Student: The target is a DUF309 domain-containing protein from Cyanophyceae: MPPEFWQGVEQFNTGQFYACHDTLEALWIEALEPEKTLYQGILQVAVALYHLGNSNLRGATILLGEGCNRLRRYPSVFAGIDIDEFLDQSIALLKVLQYSQPESIVNLKLGEDAAFPIPRIVLVD

The starting binder is a nanobody: QLQLVESGGGLVQAGGSMRLSCAASRNIAMFTVGWHRQAPGKQRELVAKIFDTETKYADSVKGRFTISRDNTKNTVYLQMNSLKVEDTAVYYCAAADIHDGEVYWGQGTQVTVSS

Backbone model:
């Protein structure tokens, strides 16, 4: 994987979701499969979290669902990533969002509310 | 499908200003939209992009160019000030759809800066 991919992973795992989007989008536009759909799937989860932090529940829910669907296409481990664990955490949040009302996220601070568990990208050594 | 049509290009004197427009055939609020340029004999390069309210600029245009978006008109603008001869290029609008995984390009508009 290129160095920019690992930069995007670090940005994601430190809550810099817009920066993660910017970094992975640059890779995604020029990528070929099998990496292209991986970049897009992770990118979609990052943008979903960006929207969630900006009180856009509908945008967050749509992109999180699409990102999960793309990540589901990969083996349990791919590109040094534990895909299954990242996907499980992302689906857990997706389920919460699907039953939430817009009012419940108006003042949400990501990572500070156990009701809204934030997925992390898990590395495999 | 998405169609992008650039307008506003032409000839301008160095130090002058010009505004490019990129009209989209449908709503682009959820897209990353950007301006790229290609000078003769050079590779196409990112000039500016906007996603939601966040913008990014190439170092060579920071402080001189401003990207903005009017979602009610499905239009993205590039305001170019303090133009230099080295800004001469064909300018392309691009929109990246994160949902379907497609990148859409306009036909390009020529910007020529004369000394």
């Amino acid at each position: 994987m290129p160095p920019e991919f690992w930069q995007g992973v670090e940005q994601f795992n430190t809550g810099q979701f817009y920066a993660c989007h910017d970094t992975l989008e640059a890779l995604w536009i020029e990528a070929l499969e099998p990496e292209k759909t991986l970049y897009q799937g992770i990118l979609q989860v990052a943008v979903a979290l960006y929207h969630l932090g900006n009180s856009n529940l509908r945008g967050a829910t749509i992109l999180l669902g699409e990102g999960c669907n793309r990540l589901r296409r990969y083996p349990s481990v791919f590109a040094g990533i534990d895909i299954d664990e990242f996907l499980d955490q992302s689906i857990a949040l997706l389920k919460v969002l699907q039953y939430s009302q817009p009012e419940s996220i108006v003042n949400l601070k990501l990572g500070e509310d156990a009701a809204f568990p934030i997925p992390r990208i898990v590395l495999v050594d | 499908q998405l169609q992008l049509v650039e307008s506003g290009g032409g000839l301008v004197q160095a130090g002058g200003s010009m505004r490019l427009s990129c009209a989209a055939s449908r709503n682009i609020a959820m897209f990353t939209v950007g301006w790229h340029r290609q000078a003769p004999g050079k590779q196409r390069e990112l000039v500016a992009k906007i996603f939601d309210t966040e913008t990014k600029y190439a170092d060579s245009v920071k402080g001189r160019f401003t990207i903005s978006r009017d979602n009610t008109k499905n239009t993205v603008y590039l305001q170019m000030n303090s133009l230099k001869v080295e800004d001469t290029a064909v300018y392309y609008c691009a929109a990246a759809d994160i949902h379907d995984g497609e990148v859409y390009w306009g036909q390009g508009t020529q910007v020529t800066v004369s000394s």

How does it sit on the target?

Tutor: It lies against the target's helices. Every structure and binding change here is a computational prediction, not an observation. Numbering runs sequentially along each chain, without an antibody scheme.

In the binder's CDR1 loop, T32 hydrogen-bonds to target E25. In CDR2, K49 forms salt bridges with target D22 and E25, and K56 with D22, while F51, D52 and E54 gather around target Y18 and Y50. In CDR3, A96 and V103 rest on target W28 and I29 respectively, I98 meets a nonpolar patch, and H99 reaches target E66 and R70.

Student: Does the binder lose predicted affinity with I98T?

Tutor: Yes, a great deal. I98 nestles against target L43, V47 and L63, while its backbone hydrogen-bonds to target Q40 and Q44. With threonine, no reliable binding arrangement emerges. A smaller, more polar side chain probably covers that greasy patch poorly.

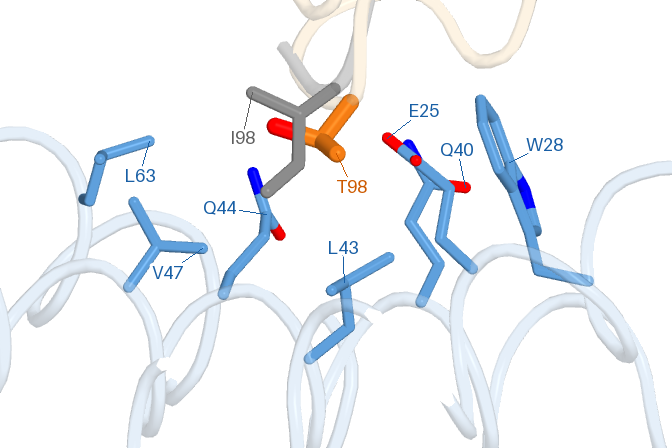
I98T, with the old side chain gray, the new one orange, and target residues, including L43, V47 and L63, blue. Only one of the repeated predictions is pictured each time, with dashes for its possible hydrogen bonds; the description keeps to bonds found in a majority of the models.

Student: Briefly, how does I98S change modelled binding?

Tutor: It erodes it severely, and again the binder cannot be placed with confidence. Serine offers even less carbon to target L43, V47 and L63. It retains the backbone groups that bond to the target, so these apparently need a suitable side chain to hold them in place.

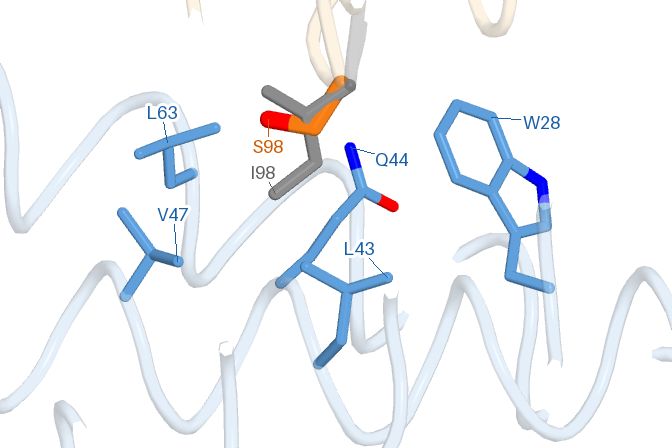
I98S beside target L43, Q44, V47 and L63.

Student: In the model, does T32H tighten or loosen the complex?

Tutor: It loosens it greatly. T32 lies against target E25 and hydrogen-bonds to it, whereas the histidine design has no dependable pose. A ring may be too bulky where a short hydroxyl-bearing side chain fits.

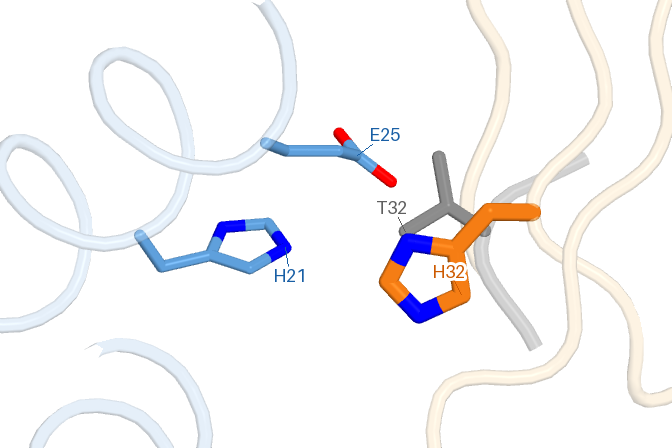
T32H near target H21 and E25.

Student: Would you tag the prediction for I98L/G101L as better, worse or a tie?

Tutor: Worse. Leucine keeps position 98 nonpolar but branches differently against target L43, V47 and L63. At 101 it adds bulk where glycine only grazes target W28, K36 and Q40. The resulting placement is uncertain, and either mutation could be responsible.

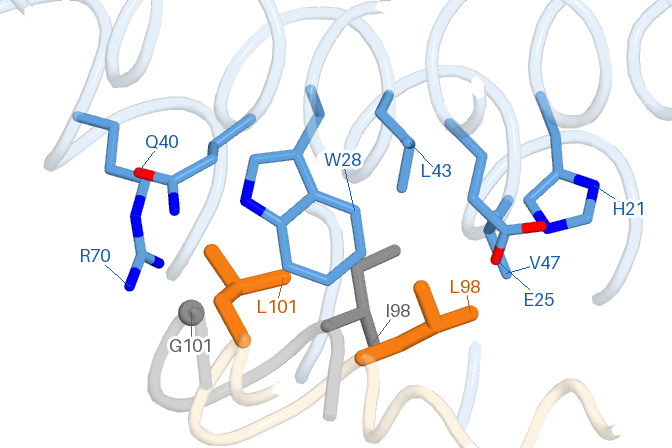
I98L/G101L with target W28, Q40, L43 and V47.

Student: Is F51P likely to reinforce the interaction?

Tutor: No, it is predicted to undermine it. The F51 ring sits among target Y18, H21, V47 and Y50, a largely aromatic surface. Proline removes that ring and constrains the backbone, either of which might explain why no convincing pose remains.

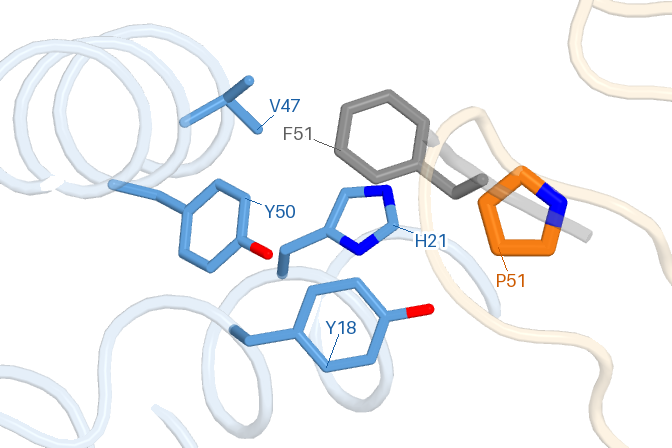
F51P among target Y18, H21, V47 and Y50.

Student: Is the G101H design expected to lose affinity?

Tutor: Yes, predicted affinity drops. Unlike glycine, histidine leans on target K36 and hydrogen-bonds to target Q40, which also gains a backbone hydrogen bond with binder D100. However, binder H99 loses its backbone bond to target R70. The new contacts may come at the cost of a less favorable loop shape.

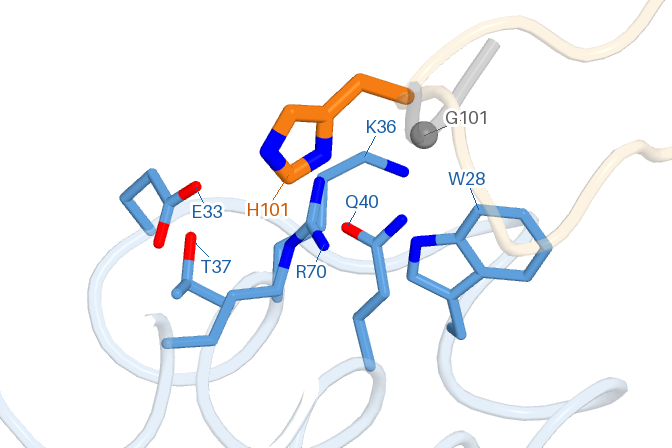
G101H near target W28, K36, Q40 and R70.

Student: What does K56H do to computed binding?

Tutor: It leaves it about as is. The lysine's salt bridge to target D22 gives way to a glancing contact, suggesting that this bridge contributes little, perhaps because binder K49 also pairs with D22. The starting sequence remains the working design.

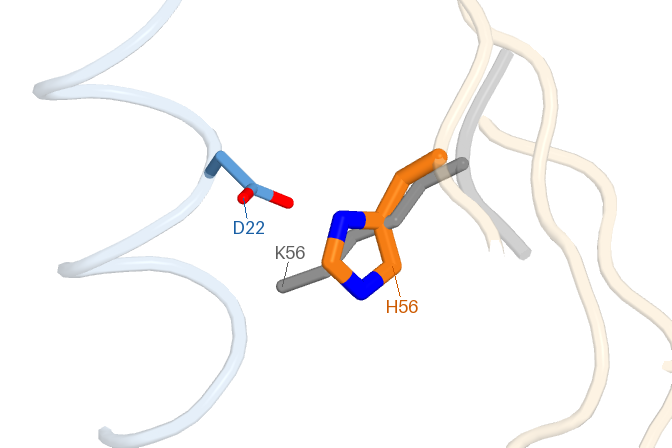
K56H beside target D22.

Student: Does G101Y make the modelled complex tighter or looser?

Tutor: Much looser. Glycine's light touch on target W28, K36 and Q40 is replaced by a large ring, and the binder's position becomes unclear. Together with the histidine result, this suggests the loop benefits from glycine's smallness or flexibility.

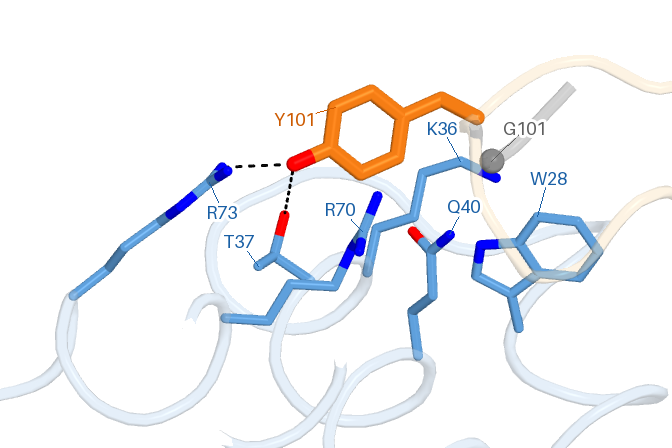
G101Y near target W28, K36, Q40 and R70.

Student: Better, worse or tie: what is predicted for H99S/V103Y?

Tutor: Better, and this becomes the working design. S99 keeps the hydrogen bond to target E66 and the backbone bond to target R70, while giving up histidine's packing against L63 and E66. Y103 rests on target I29, as valine does. Binder K49 also loses its bridge to target E25. These contacts do not explain the gain, and neither mutation can take sole credit.

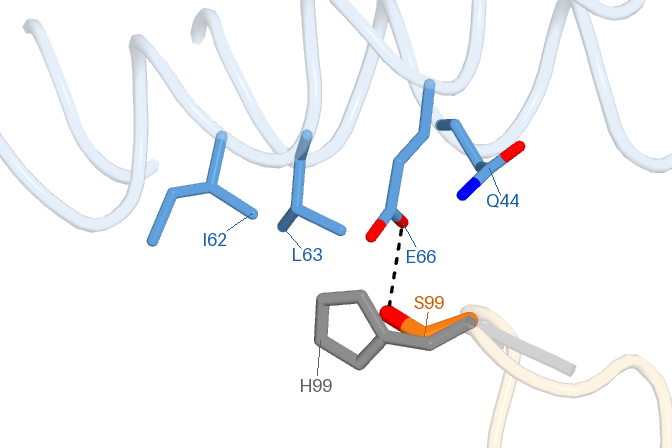
H99S beside target Q44, I62, L63 and E66.

Student: Should we expect I28V/E102A to reinforce the interaction?

Tutor: Yes, it is predicted to be stronger, and both mutations carry forward. Binder position 28 has no lasting target contact either way, and 102 only brushes target W28 before and after. Elsewhere, binder E54 now settles against target Y50. Removing a negative charge might help against a site with several acidic residues, but the two mutations' effects cannot be separated.

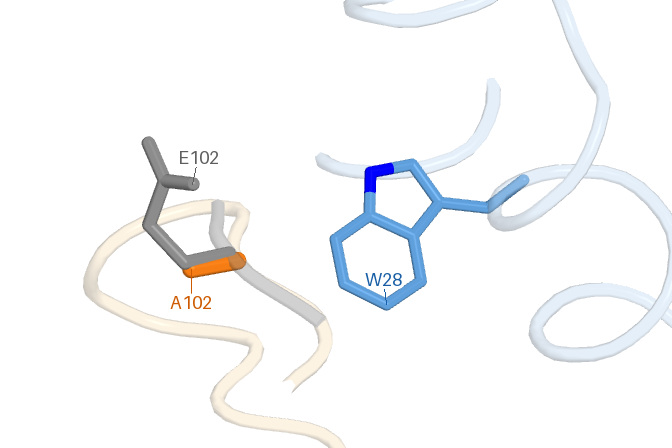
E102A beside target W28.

Student: Does A96K cost the working design any predicted affinity?

Tutor: Yes, a large amount. A96 now sits against target E25, so lysine might seem a natural partner, yet the model finds no trustworthy pose. There is probably too little room for a long side chain, whatever its charge.

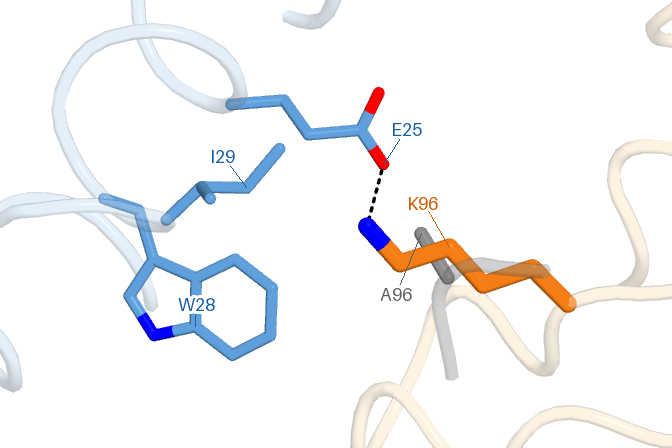
A96K near target E25, W28 and I29.

Student: Sum up how K49P/Y103F changes predicted binding.

Tutor: It erodes it sharply. P49 loses the salt bridge to target D22, and binder E54 slips away from target Y50, while F103 keeps tyrosine's contact with target I29. Proline is the likelier culprit, since it removes a charge and may distort the backbone, but this design does not isolate it.

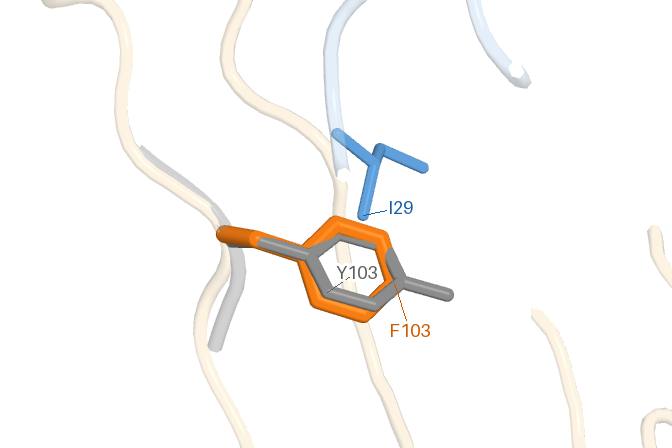
Y103F beside target I29.

Student: Does D97R/S99T tighten or loosen the computed complex?

Tutor: It loosens it considerably, leaving the pose unresolved. D97 only skims target W28, while S99 bonds to target E66 and R70. Arginine reverses a charge and threonine adds a branch, on either side of binder I98, so either could unsettle that stretch of loop.

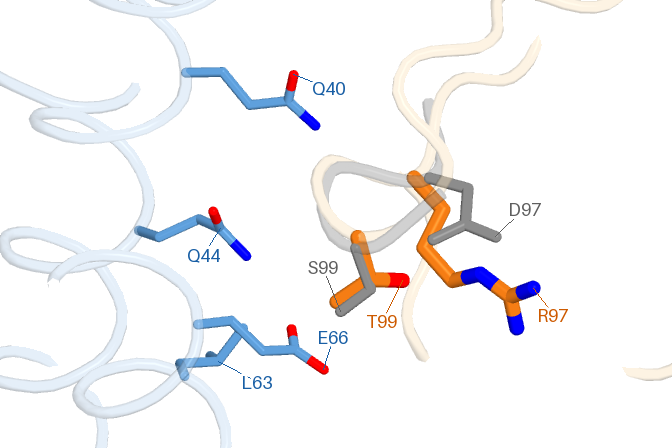
D97R/S99T with target Q40, Q44, L63 and E66.

Student: Which tag fits M30Y/A102L in the model: better, worse or tie?

Tutor: Worse, by a wide margin. In the working design M30 lies against target H51, but tyrosine finds no stable contact there. L102, like alanine, hardly reaches target W28. Losing the flexible methionine's fit is a plausible cause, although the leucine may contribute.

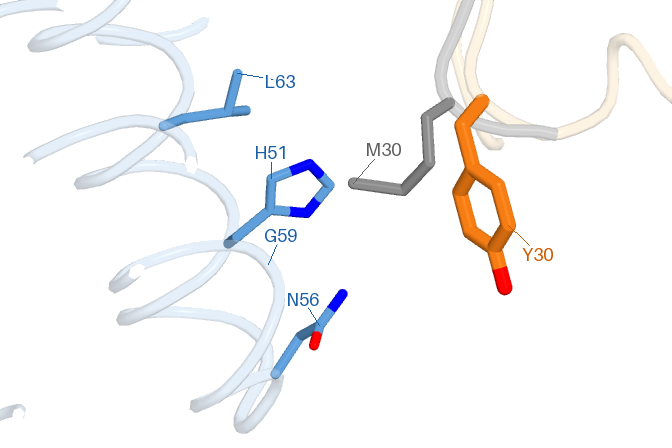
M30Y near target H51, N56, G59 and L63.

Student: Is the interaction likely to be reinforced by E54I?

Tutor: Yes, predicted binding improves, and E54I joins the working design. Both side chains lie against target Y18 and Y50, so the partners stay the same while the chemistry changes. Isoleucine probably suits those rings better because it covers them without the cost of pulling a charged group away from water.

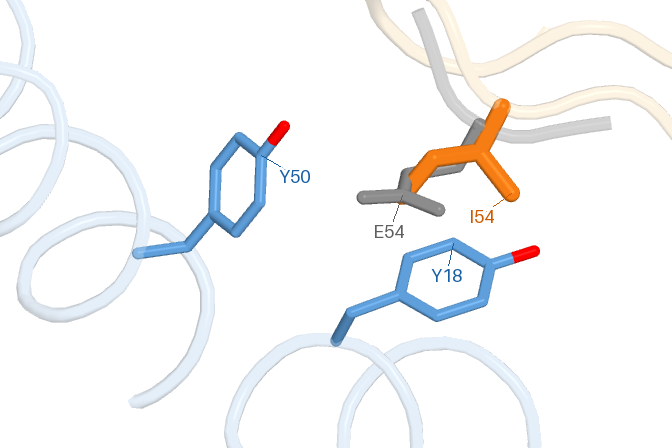
E54I beside target Y18 and Y50.

Student: Does the T32Y/D97W design lose modelled affinity?

Tutor: Yes, heavily. T32 at this stage hydrogen-bonds to target H21 and E25, and D97 makes only passing contact with target W28. With large rings at both positions, the binder has no well-defined placement. Crowding at 32 would agree with T32H, though D97W could also matter.

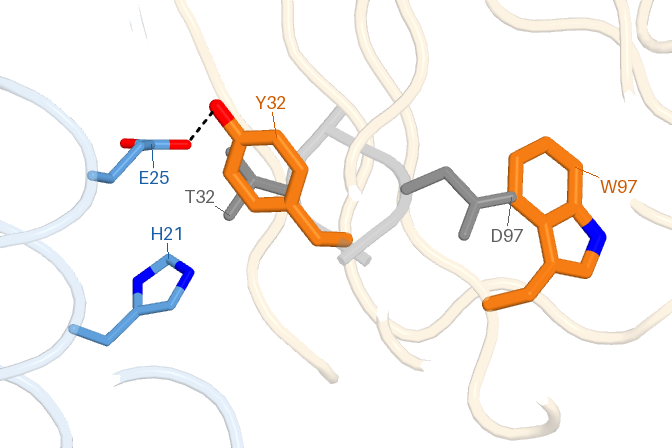
T32Y/D97W with target H21 and E25.

Student: In short, how does Y103W alter expected binding?

Tutor: It erodes it greatly. Tyrosine rests on target I29, while tryptophan extends to target E25 and W28 as well, and binder I98 gains contact with W28. The contacts offer no clear reason for the loss, a reminder that touching more of the target need not mean fitting it better.

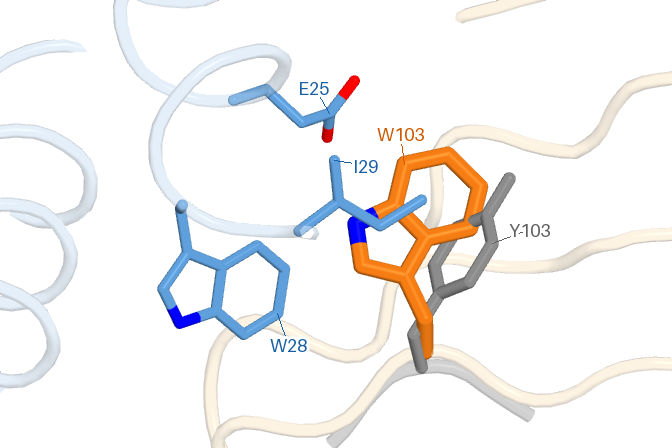
Y103W near target E25, W28 and I29.

Student: Which design comes out best overall?

Tutor: The one carrying I28V/E54I/H99S/E102A/V103Y. It is predicted to bind far better than the start, with a confidently modelled interface. Its sequence is: QLQLVESGGGLVQAGGSMRLSCAASRNVAMFTVGWHRQAPGKQRELVAKIFDTITKYADSVKGRFTISRDNTKNTVYLQMNSLKVEDTAVYYCAAADISDGAYYWGQGTQVTVSS

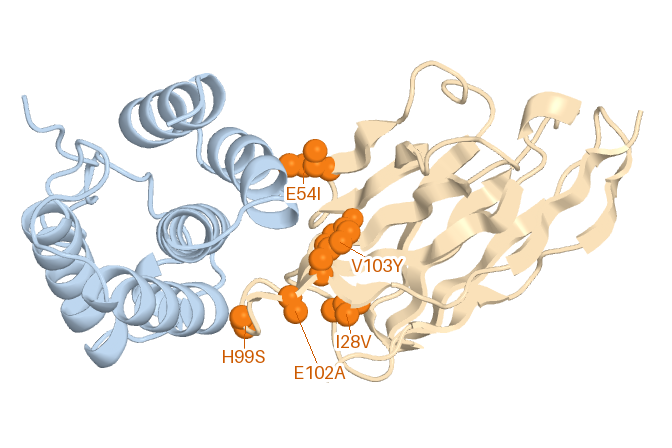
The whole final complex, with the target pale blue, the binder pale orange, and side chains that differ from the start as orange spheres.

Student: So what does this target want from a binder?

Tutor: The predictions favor well-fitted nonpolar side chains on its hydrophobic patches: isoleucine at binder 98 against target L43, V47 and L63, and phenylalanine at 51 with isoleucine at 54 against target Y18 and Y50. The best design also lays M30 along target H51, G59 and L63, and Y103 on target I29.

Around these, they favor compact hydrogen-bonding residues, with T32 facing target H21 and E25, and S99 fitting beside target E66. The CDR3 backbone bonds to target Q40, Q44 and R70. Binder K49 supplies a positive partner for target D22, while K56 can give way to histidine with little change.

They argue against small polar residues at binder 98, glutamate at 54, proline at 51 and probably 49, and tryptophan at 103. They also favor keeping 32, 96 and 101 small, even where a larger side chain seems to offer a new contact.